Designing a minibinder against a DUF59 domain-containing protein

The target is a DUF59 domain-containing protein from Actinomycetes.

Target sequence: MPSVDLDEQKALDVALGGLVLRELSEDDGVAHLTIEIGRSGLPCVTVTSGTRPLMLPSDELLEAACRLADAHERAGTGLTGAAYRFEKQPSGRWSMAGDFTYAG

Starting binder: MSAEEILEEVLERLEKLREYYSSQPNPSRNILGLLEQFIFLVEHLLEKAAERVSRSDVIRFLYYMIRQIIERFGGQDEELREFIRFLLEIIRRN

Predicted complex (target, then binder):
């Protein structure tokens, strides 16, 4: 059963999450990062937040999405998409949850 | 032009570009990937559409596409330069 190394996947998740969270305004309480693997094999990325219907992905975020796609390609997982949901907790800390989709 | 009308015109042109590059004997993965990203963004903007996306948001998106093309391809590709001219004309009109 193919999988990306757990430490590597965690590092990718943290990098993606940090890049999203740094772009949010103080008024944001929710955000979504969507990554879909295109026909080219390269990722397509959108980011939304509670205050903005579209945040234009930074170069760093696009690069991190490419690293995620590359890791899954190398591992042969068949990844087709990743959805990360961000929610600001009452404490002021952000939570992140990822949901991955695979071919077949 | 409204935000939606601009996005629809841009999407039509992006799809024609994608078809052009995908039809090449050795299609550039990097050009196709960038076009796929732009189409993904335009489709997302159209879904979220009229209620939350302003004309100025769309103009900012047009500049984003121009910057991405220049940074990644430096103006070396004739069809991408034609696309940049198309975007600049939309910006000038609006």
């Amino acid at each position: 059963m193919p999988s990306v190394d757990l430490d590597e996947q965690k590092a990718l998740d943290v990098a993606l999450g940090g890049l999203v969270l740094r772009e949010l305004s103080e008024d944001d309480g929710v955000a979504h990062l969507t990554i879909e693997i295109g026909r080219s094999g390269l990722p397509c990325v959108t980011v939304t937040s509670g205050t903005r219907p579209l945040m234009l992905p930074s170069d760093e975020l696009l690069e991190a999405a490419c690293r995620l796609a590359d890791a899954h390609e190398r591992a042969g997982t068949g990844l087709t998409g990743a959805a990360y949901r961000f929610e600001k907790q009452p404490s002021g800390r952000w939570s992140m949850a990822g949901d991955f989709t695979y071919a077949g | 032009m409204s935000a939606e009308e601009i996005l629809e015109e841009v999407l039509e042109r992006l799809e024609k570009l994608r078809e052009y590059y995908s039809s090449q004997p050795n299609p550039s993965r990097n050009i196709l990937g960038l076009l796929e990203q732009f189409i993904f963004l335009v489709e997302h903007l159209l879904e979220k559409a009229a209620e939350r996306v302003s004309r100025s948001d769309v103009i900012r998106f047009l500049y984003y596409m121009i910057r991405q093309i220049i940074e990644r391809f430096g103006g070396q590709d004739e069809e991408l330069r034609e696309f940049i001219r198309f975007l600049l004309e939309i910006i000038r009109r609006n």

Every structure and binding outcome described here is a computational prediction, not a measurement.

1. Is the binder mutant F40→E predicted to bind better than, worse than or the same as the reference, meaning the best design so far? Far worse. In the starting binder, F40 on helix 2 lies against target strand residues E36, C44, V45 and T46. With glutamate there, no reliable binding arrangement emerges, perhaps because a negative charge sits poorly beside target E36.

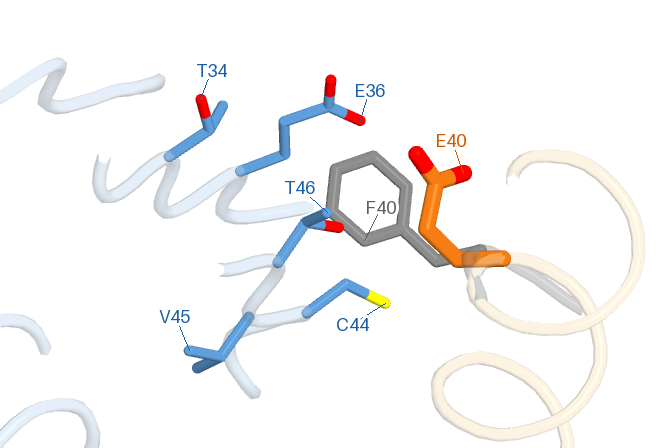
F40→E is shown with target E36, C44, V45 and T46, with the old side chain gray, the new one orange and target residues blue. These views use one predicted model apiece and draw its polar contacts as dashes; the text counts only contacts that most of the models share.

2. Should F40→A be considered a gain-of-binding mutant? No, predicted binding is about the same, so the reference stays. Alanine only grazes target C44 and T46, which suggests that the ring is dispensable and that glutamate's problem is its charge.

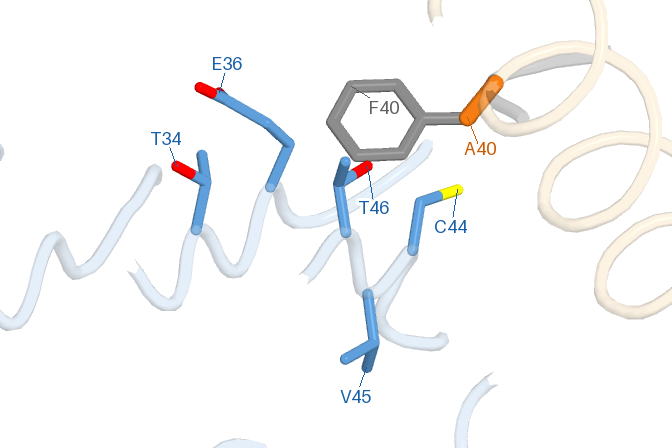
F40→A is shown with target E36, C44, V45 and T46.

3. If we make L45→E, do we lose affinity? Yes, predicted affinity falls steeply. Binder L45 on helix 2 rests against target L54, whereas the mutant docks differently, its glutamate hydrogen-bonding to the backbone of target L42. A charge probably cannot replace the hydrophobic pairing of two leucines.

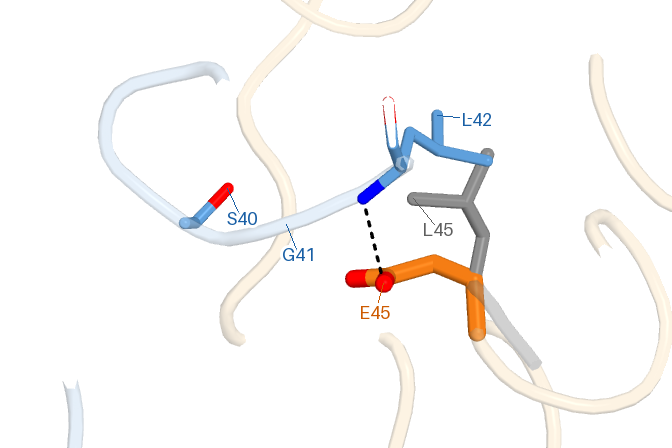
L45→E is shown near target S40, G41 and L42, with the old binder overlaid on the new pose.

4. Which is predicted to bind more tightly, the Q68→Y mutant or the reference? The reference, by a wide margin. Binder Q68 on helix 3 hydrogen-bonds to target D59, while tyrosine leans on target L62 instead. Binder E36 also loses contacts with target G38 and R39, so the cost may arise at both sites.

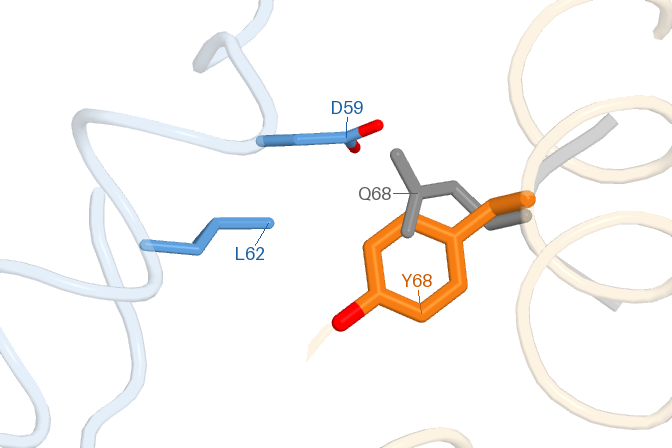
Q68→Y is shown with target D59 and L62.

5. R18→F with Y64→W: good idea or bad idea for binding? Good idea: predicted affinity rises, and this mutant becomes the reference. On helix 1, F18 reaches target R39, where the original arginine has no steady target contact. On helix 3, W64 keeps tyrosine's contacts with target L56 and P57, including the hydrogen bond to the P57 backbone. Binder L41 also gains contact with target T46. Fuller packing may explain the gain, but neither edit is tested alone.

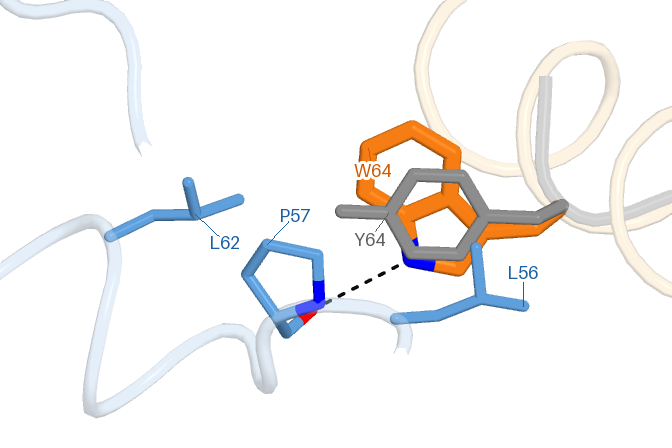
Y64→W is shown with target L56, P57 and L62.

6. Is E36→R with Q68→D better than, worse than or the same as the reference? Far worse in the prediction, with no dependable docking. Binder E36 on helix 2 hydrogen-bonds to the target loop at R39 and S40 and forms a salt bridge with R39, while binder Q68 bonds to target D59. Each edit would bring like charges together, so either could be responsible.

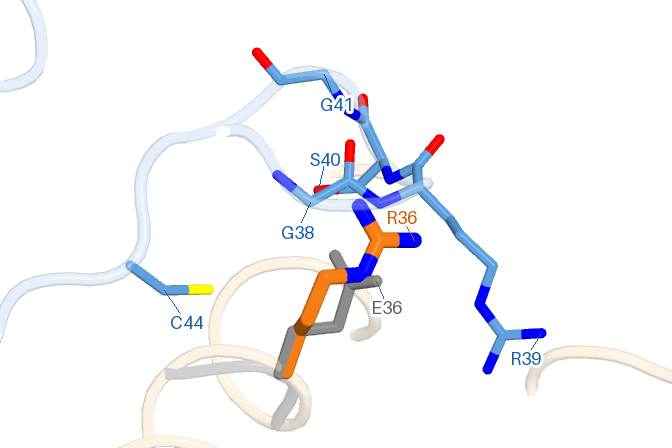
E36→R is shown near target G38, R39 and S40, with the mutant overlaid on the earlier design's pose.

7. Does D57→L count as a gain-of-binding mutant? Yes, it gains predicted binding and becomes the reference. Binder D57 on helix 3 lies against target L54. Leucine only brushes target P53 and L54, though binder K48 now meets P53. The benefit may come from removing a charge beside this nonpolar patch more than from leucine's own packing.

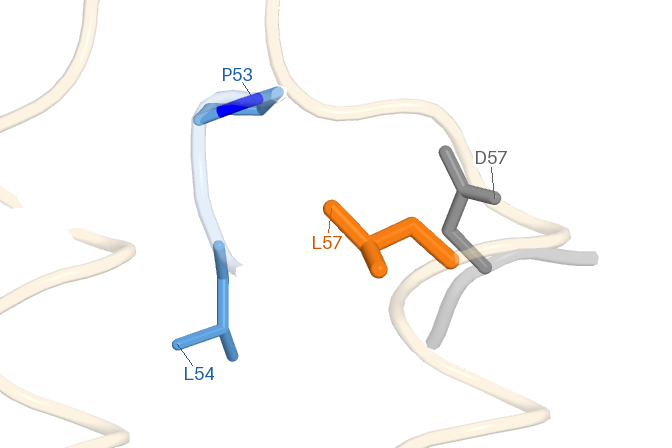
D57→L is shown with target P53 and L54.

8. If we make N30→M and L57→I, do we lose affinity? Yes, computed affinity falls. Methionine, like asparagine, hardly reaches target L42. Isoleucine settles against target P53, while binder H44 loses contact with target L54. That loss may matter, but the two edits' effects cannot be separated.

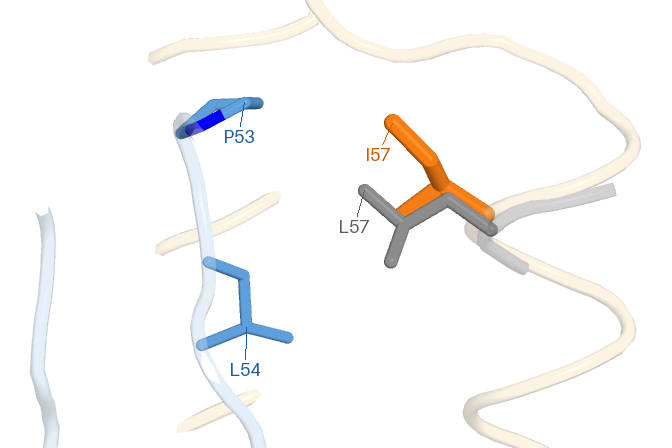
L57→I is shown with target P53 and L54.

9. Which is expected to bind more tightly, E36→Y with Q37→H or the reference? The reference, by far. On helix 2, histidine preserves glutamine's contacts with target C44 and V45, including the bond to the V45 backbone. Tyrosine touches target C44 but gives up glutamate's hydrogen bonds to target R39 and S40, and binder R29 and F40 lose some packing. The lost loop bonds are a likely cause, though neither edit is isolated.

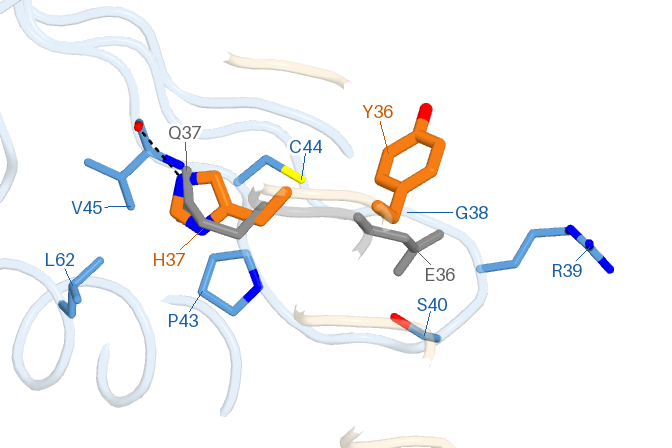
Q37→H and E36→Y are shown with target G38, R39, S40, C44 and V45.

10. L41→M with R72→K: good idea or bad idea? Neither, really: predicted binding holds about steady, and the edits are not kept. Binder position 41 trades target T46 for L54 and P57, while position 72 skims target L62 either way. Binder E36 gains a salt bridge to target R39 and binder K48 leaves target P53, so the changes may cancel.

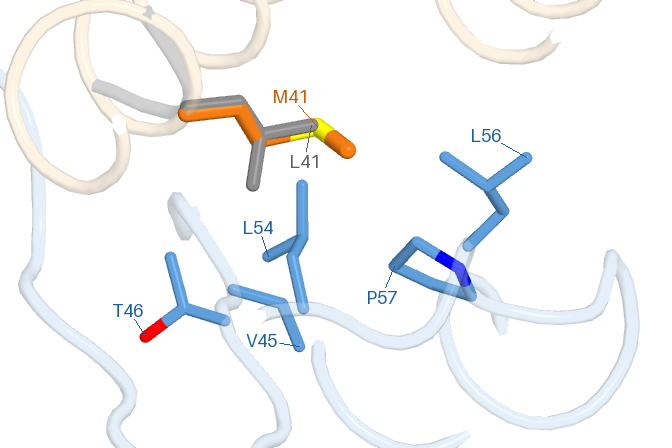
L41→M is shown with target T46, L54 and P57.

11. Does Q37→M with R52→Q bind better than, worse than or the same as the reference? Worse, as modelled. Binder loop position 52 touches target P53 with either side chain. Methionine contacts target C44 and L62 but cannot make glutamine's hydrogen bond to the V45 backbone, and binder Q68 loses its bond to target D59. These losses plausibly outweigh new contacts elsewhere with target R39 and L54.

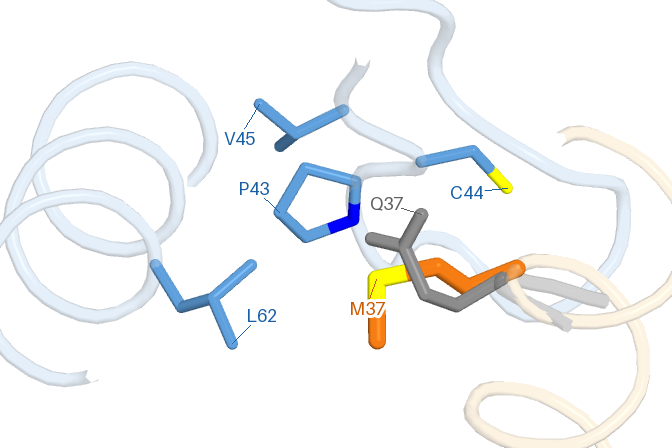
Q37→M is shown with target C44, V45 and L62.

12. Should E36→L with L45→E be considered a gain-of-binding mutant? No, predicted binding drops sharply, and the binder finds no convincing placement. Leucine cannot reproduce glutamate's hydrogen bonds to target R39 and S40, and position 45 would present a charge to target L54. L45→E is already very costly alone in mutant 3, so the share due to E36→L is unknown.

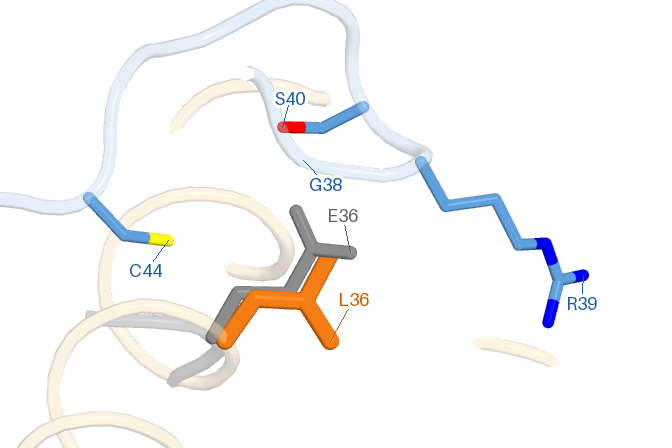
E36→L is shown near target G38, R39 and S40, with the mutant overlaid on the earlier design's pose.

13. Do Q37→F and R60→V together cost affinity? Yes, a great deal in the prediction, and the binder sits differently. Glutamine's hold on target C44 and V45 is gone, and phenylalanine finds no steady partner. Binder position 60 goes from grazing target L56 to resting on D59 and L62. Losing the V45 backbone bond may help dislodge the binder, although valine could contribute too.

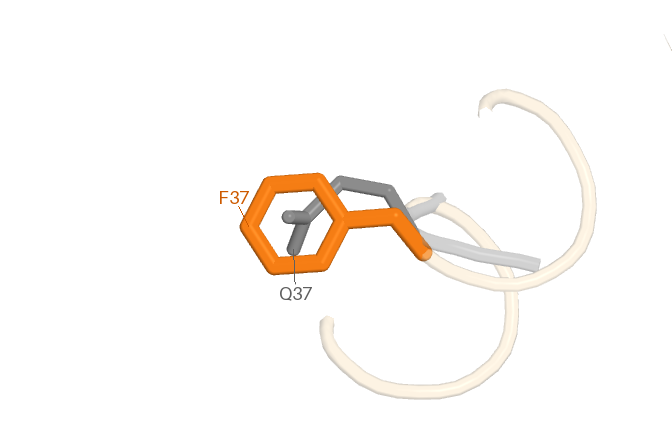
Q37→F is shown with the old binder overlaid on the new pose and no target residue close enough to draw.

14. Which binds more tightly, L45→A with W64→L or the reference? The reference is strongly favored in the prediction. Alanine still touches target L54, and leucine keeps target L56 but loses tryptophan's packing and hydrogen bond at P57. Binder H44 and K48 also lose contacts around target P53 and L54. Despite gains elsewhere, the smaller side chains together seem to support this loop less well.

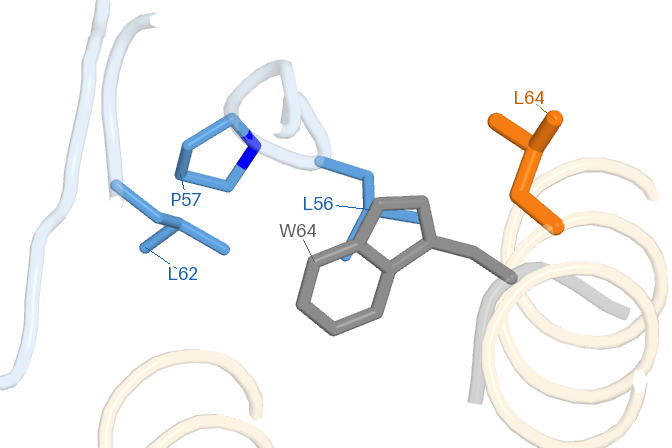
W64→L is shown with target L56, P57 and L62.

15. R60→Y: good idea or bad idea for binding? Bad idea: predicted binding drops. Tyrosine on helix 3 presses on target L56, which arginine scarcely reaches. However, binder W64 and Q68 lose their hydrogen bonds to target P57 and D59, and binder K48 leaves target P53. The ring may gain its contact by displacing more useful ones.

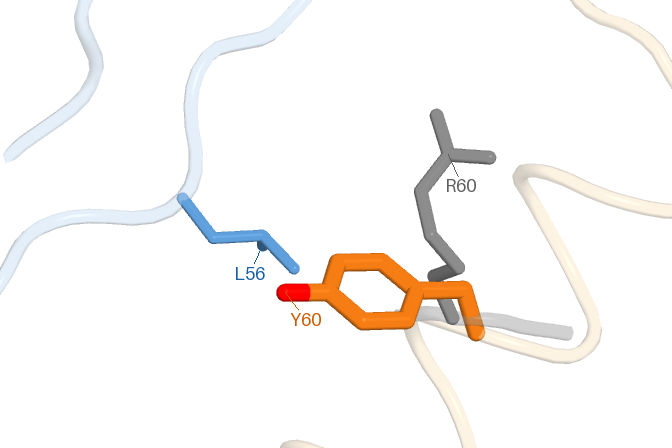
R60→Y is shown with target L56.

16. Is G33→V with R67→K better than, worse than or the same as the reference? Far worse as computed, with no trustworthy complex. Binder G33 on helix 2 lightly touches target S40 and L42, where a branched side chain may not fit. Binder R67 forms a salt bridge with target D59. Since lysine keeps that positive charge, crowding at position 33 is the likelier cause, though unproven.

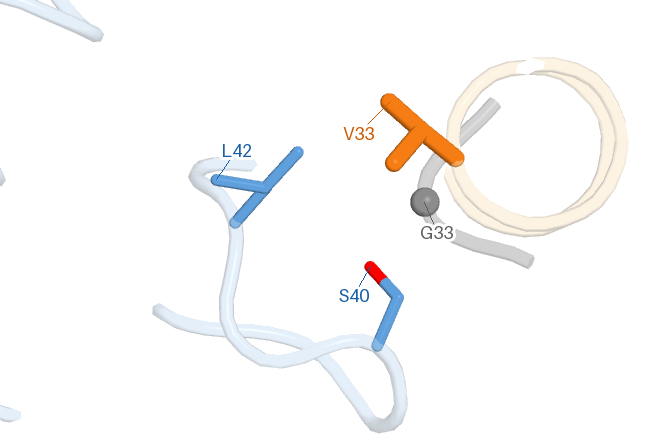
G33→V is shown with target S40 and L42.

17. Is G33→K with K48→I a gain-of-binding mutant? No, it is predicted to bind far less well. Isoleucine keeps the binder loop's contact with target P53. The new K33 lies against target L42, while binder R29 loses target S40 and L42. New salt bridges from binder E15 and E36 to target R39 do not compensate. Bulk at position 33 is again suspect, but is never tested alone.

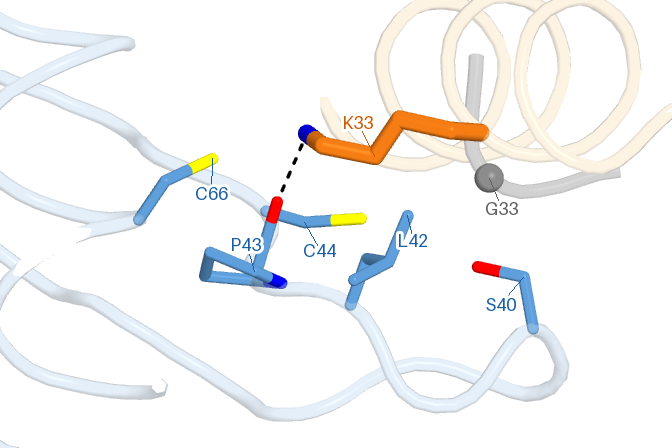
G33→K is shown with target S40, L42, P43 and C44.

The best design overall is mutant 7, which carries R18→F, Y64→W and D57→L. It is predicted to bind better than the start, through a confidently modelled interface.

Final binder: MSAEEILEEVLERLEKLFEYYSSQPNPSRNILGLLEQFIFLVEHLLEKAAERVSRSLVIRFLYWMIRQIIERFGGQDEELREFIRFLLEIIRRN

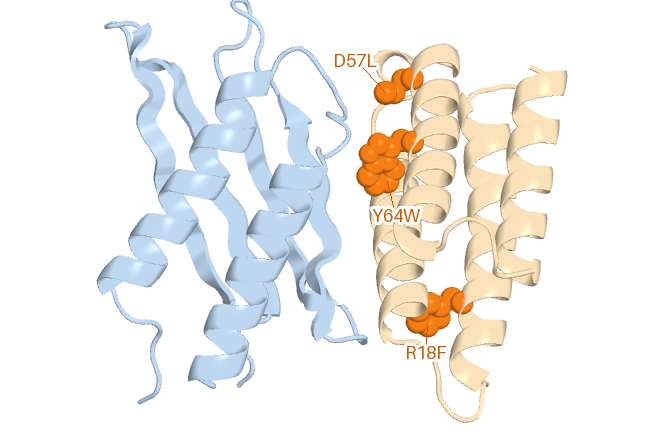
The final complex is shown with the target pale blue, the binder pale orange and the side chains that differ from the start as orange spheres.

The predictions favor a binder that combines hydrogen bonds to the target's backbone with nonpolar cover for its P53 to P57 loop. On binder helix 2, that means glutamate at 36 for target R39 and S40, a hydrogen-bonding side chain such as glutamine at 37 for target V45, and histidine at 44 for target P53. Binder L45 covers target L54, while binder F61 and a large, hydrogen-bonding aromatic at 64 meet target L56, the latter also holding P57. Binder R67 and Q68 supply polar partners for target D59.

Among the other binder positions, leucine is favored over aspartate at 57, position 40 accepts phenylalanine or alanine, and F18 is supported only in combination with W64. The predictions argue against glutamate at 40 or 45 and tyrosine at 60 or 68. Less directly, from paired edits, they also discourage enlarging G33 or removing the hydrogen-bonding groups at 36, 37 and 64.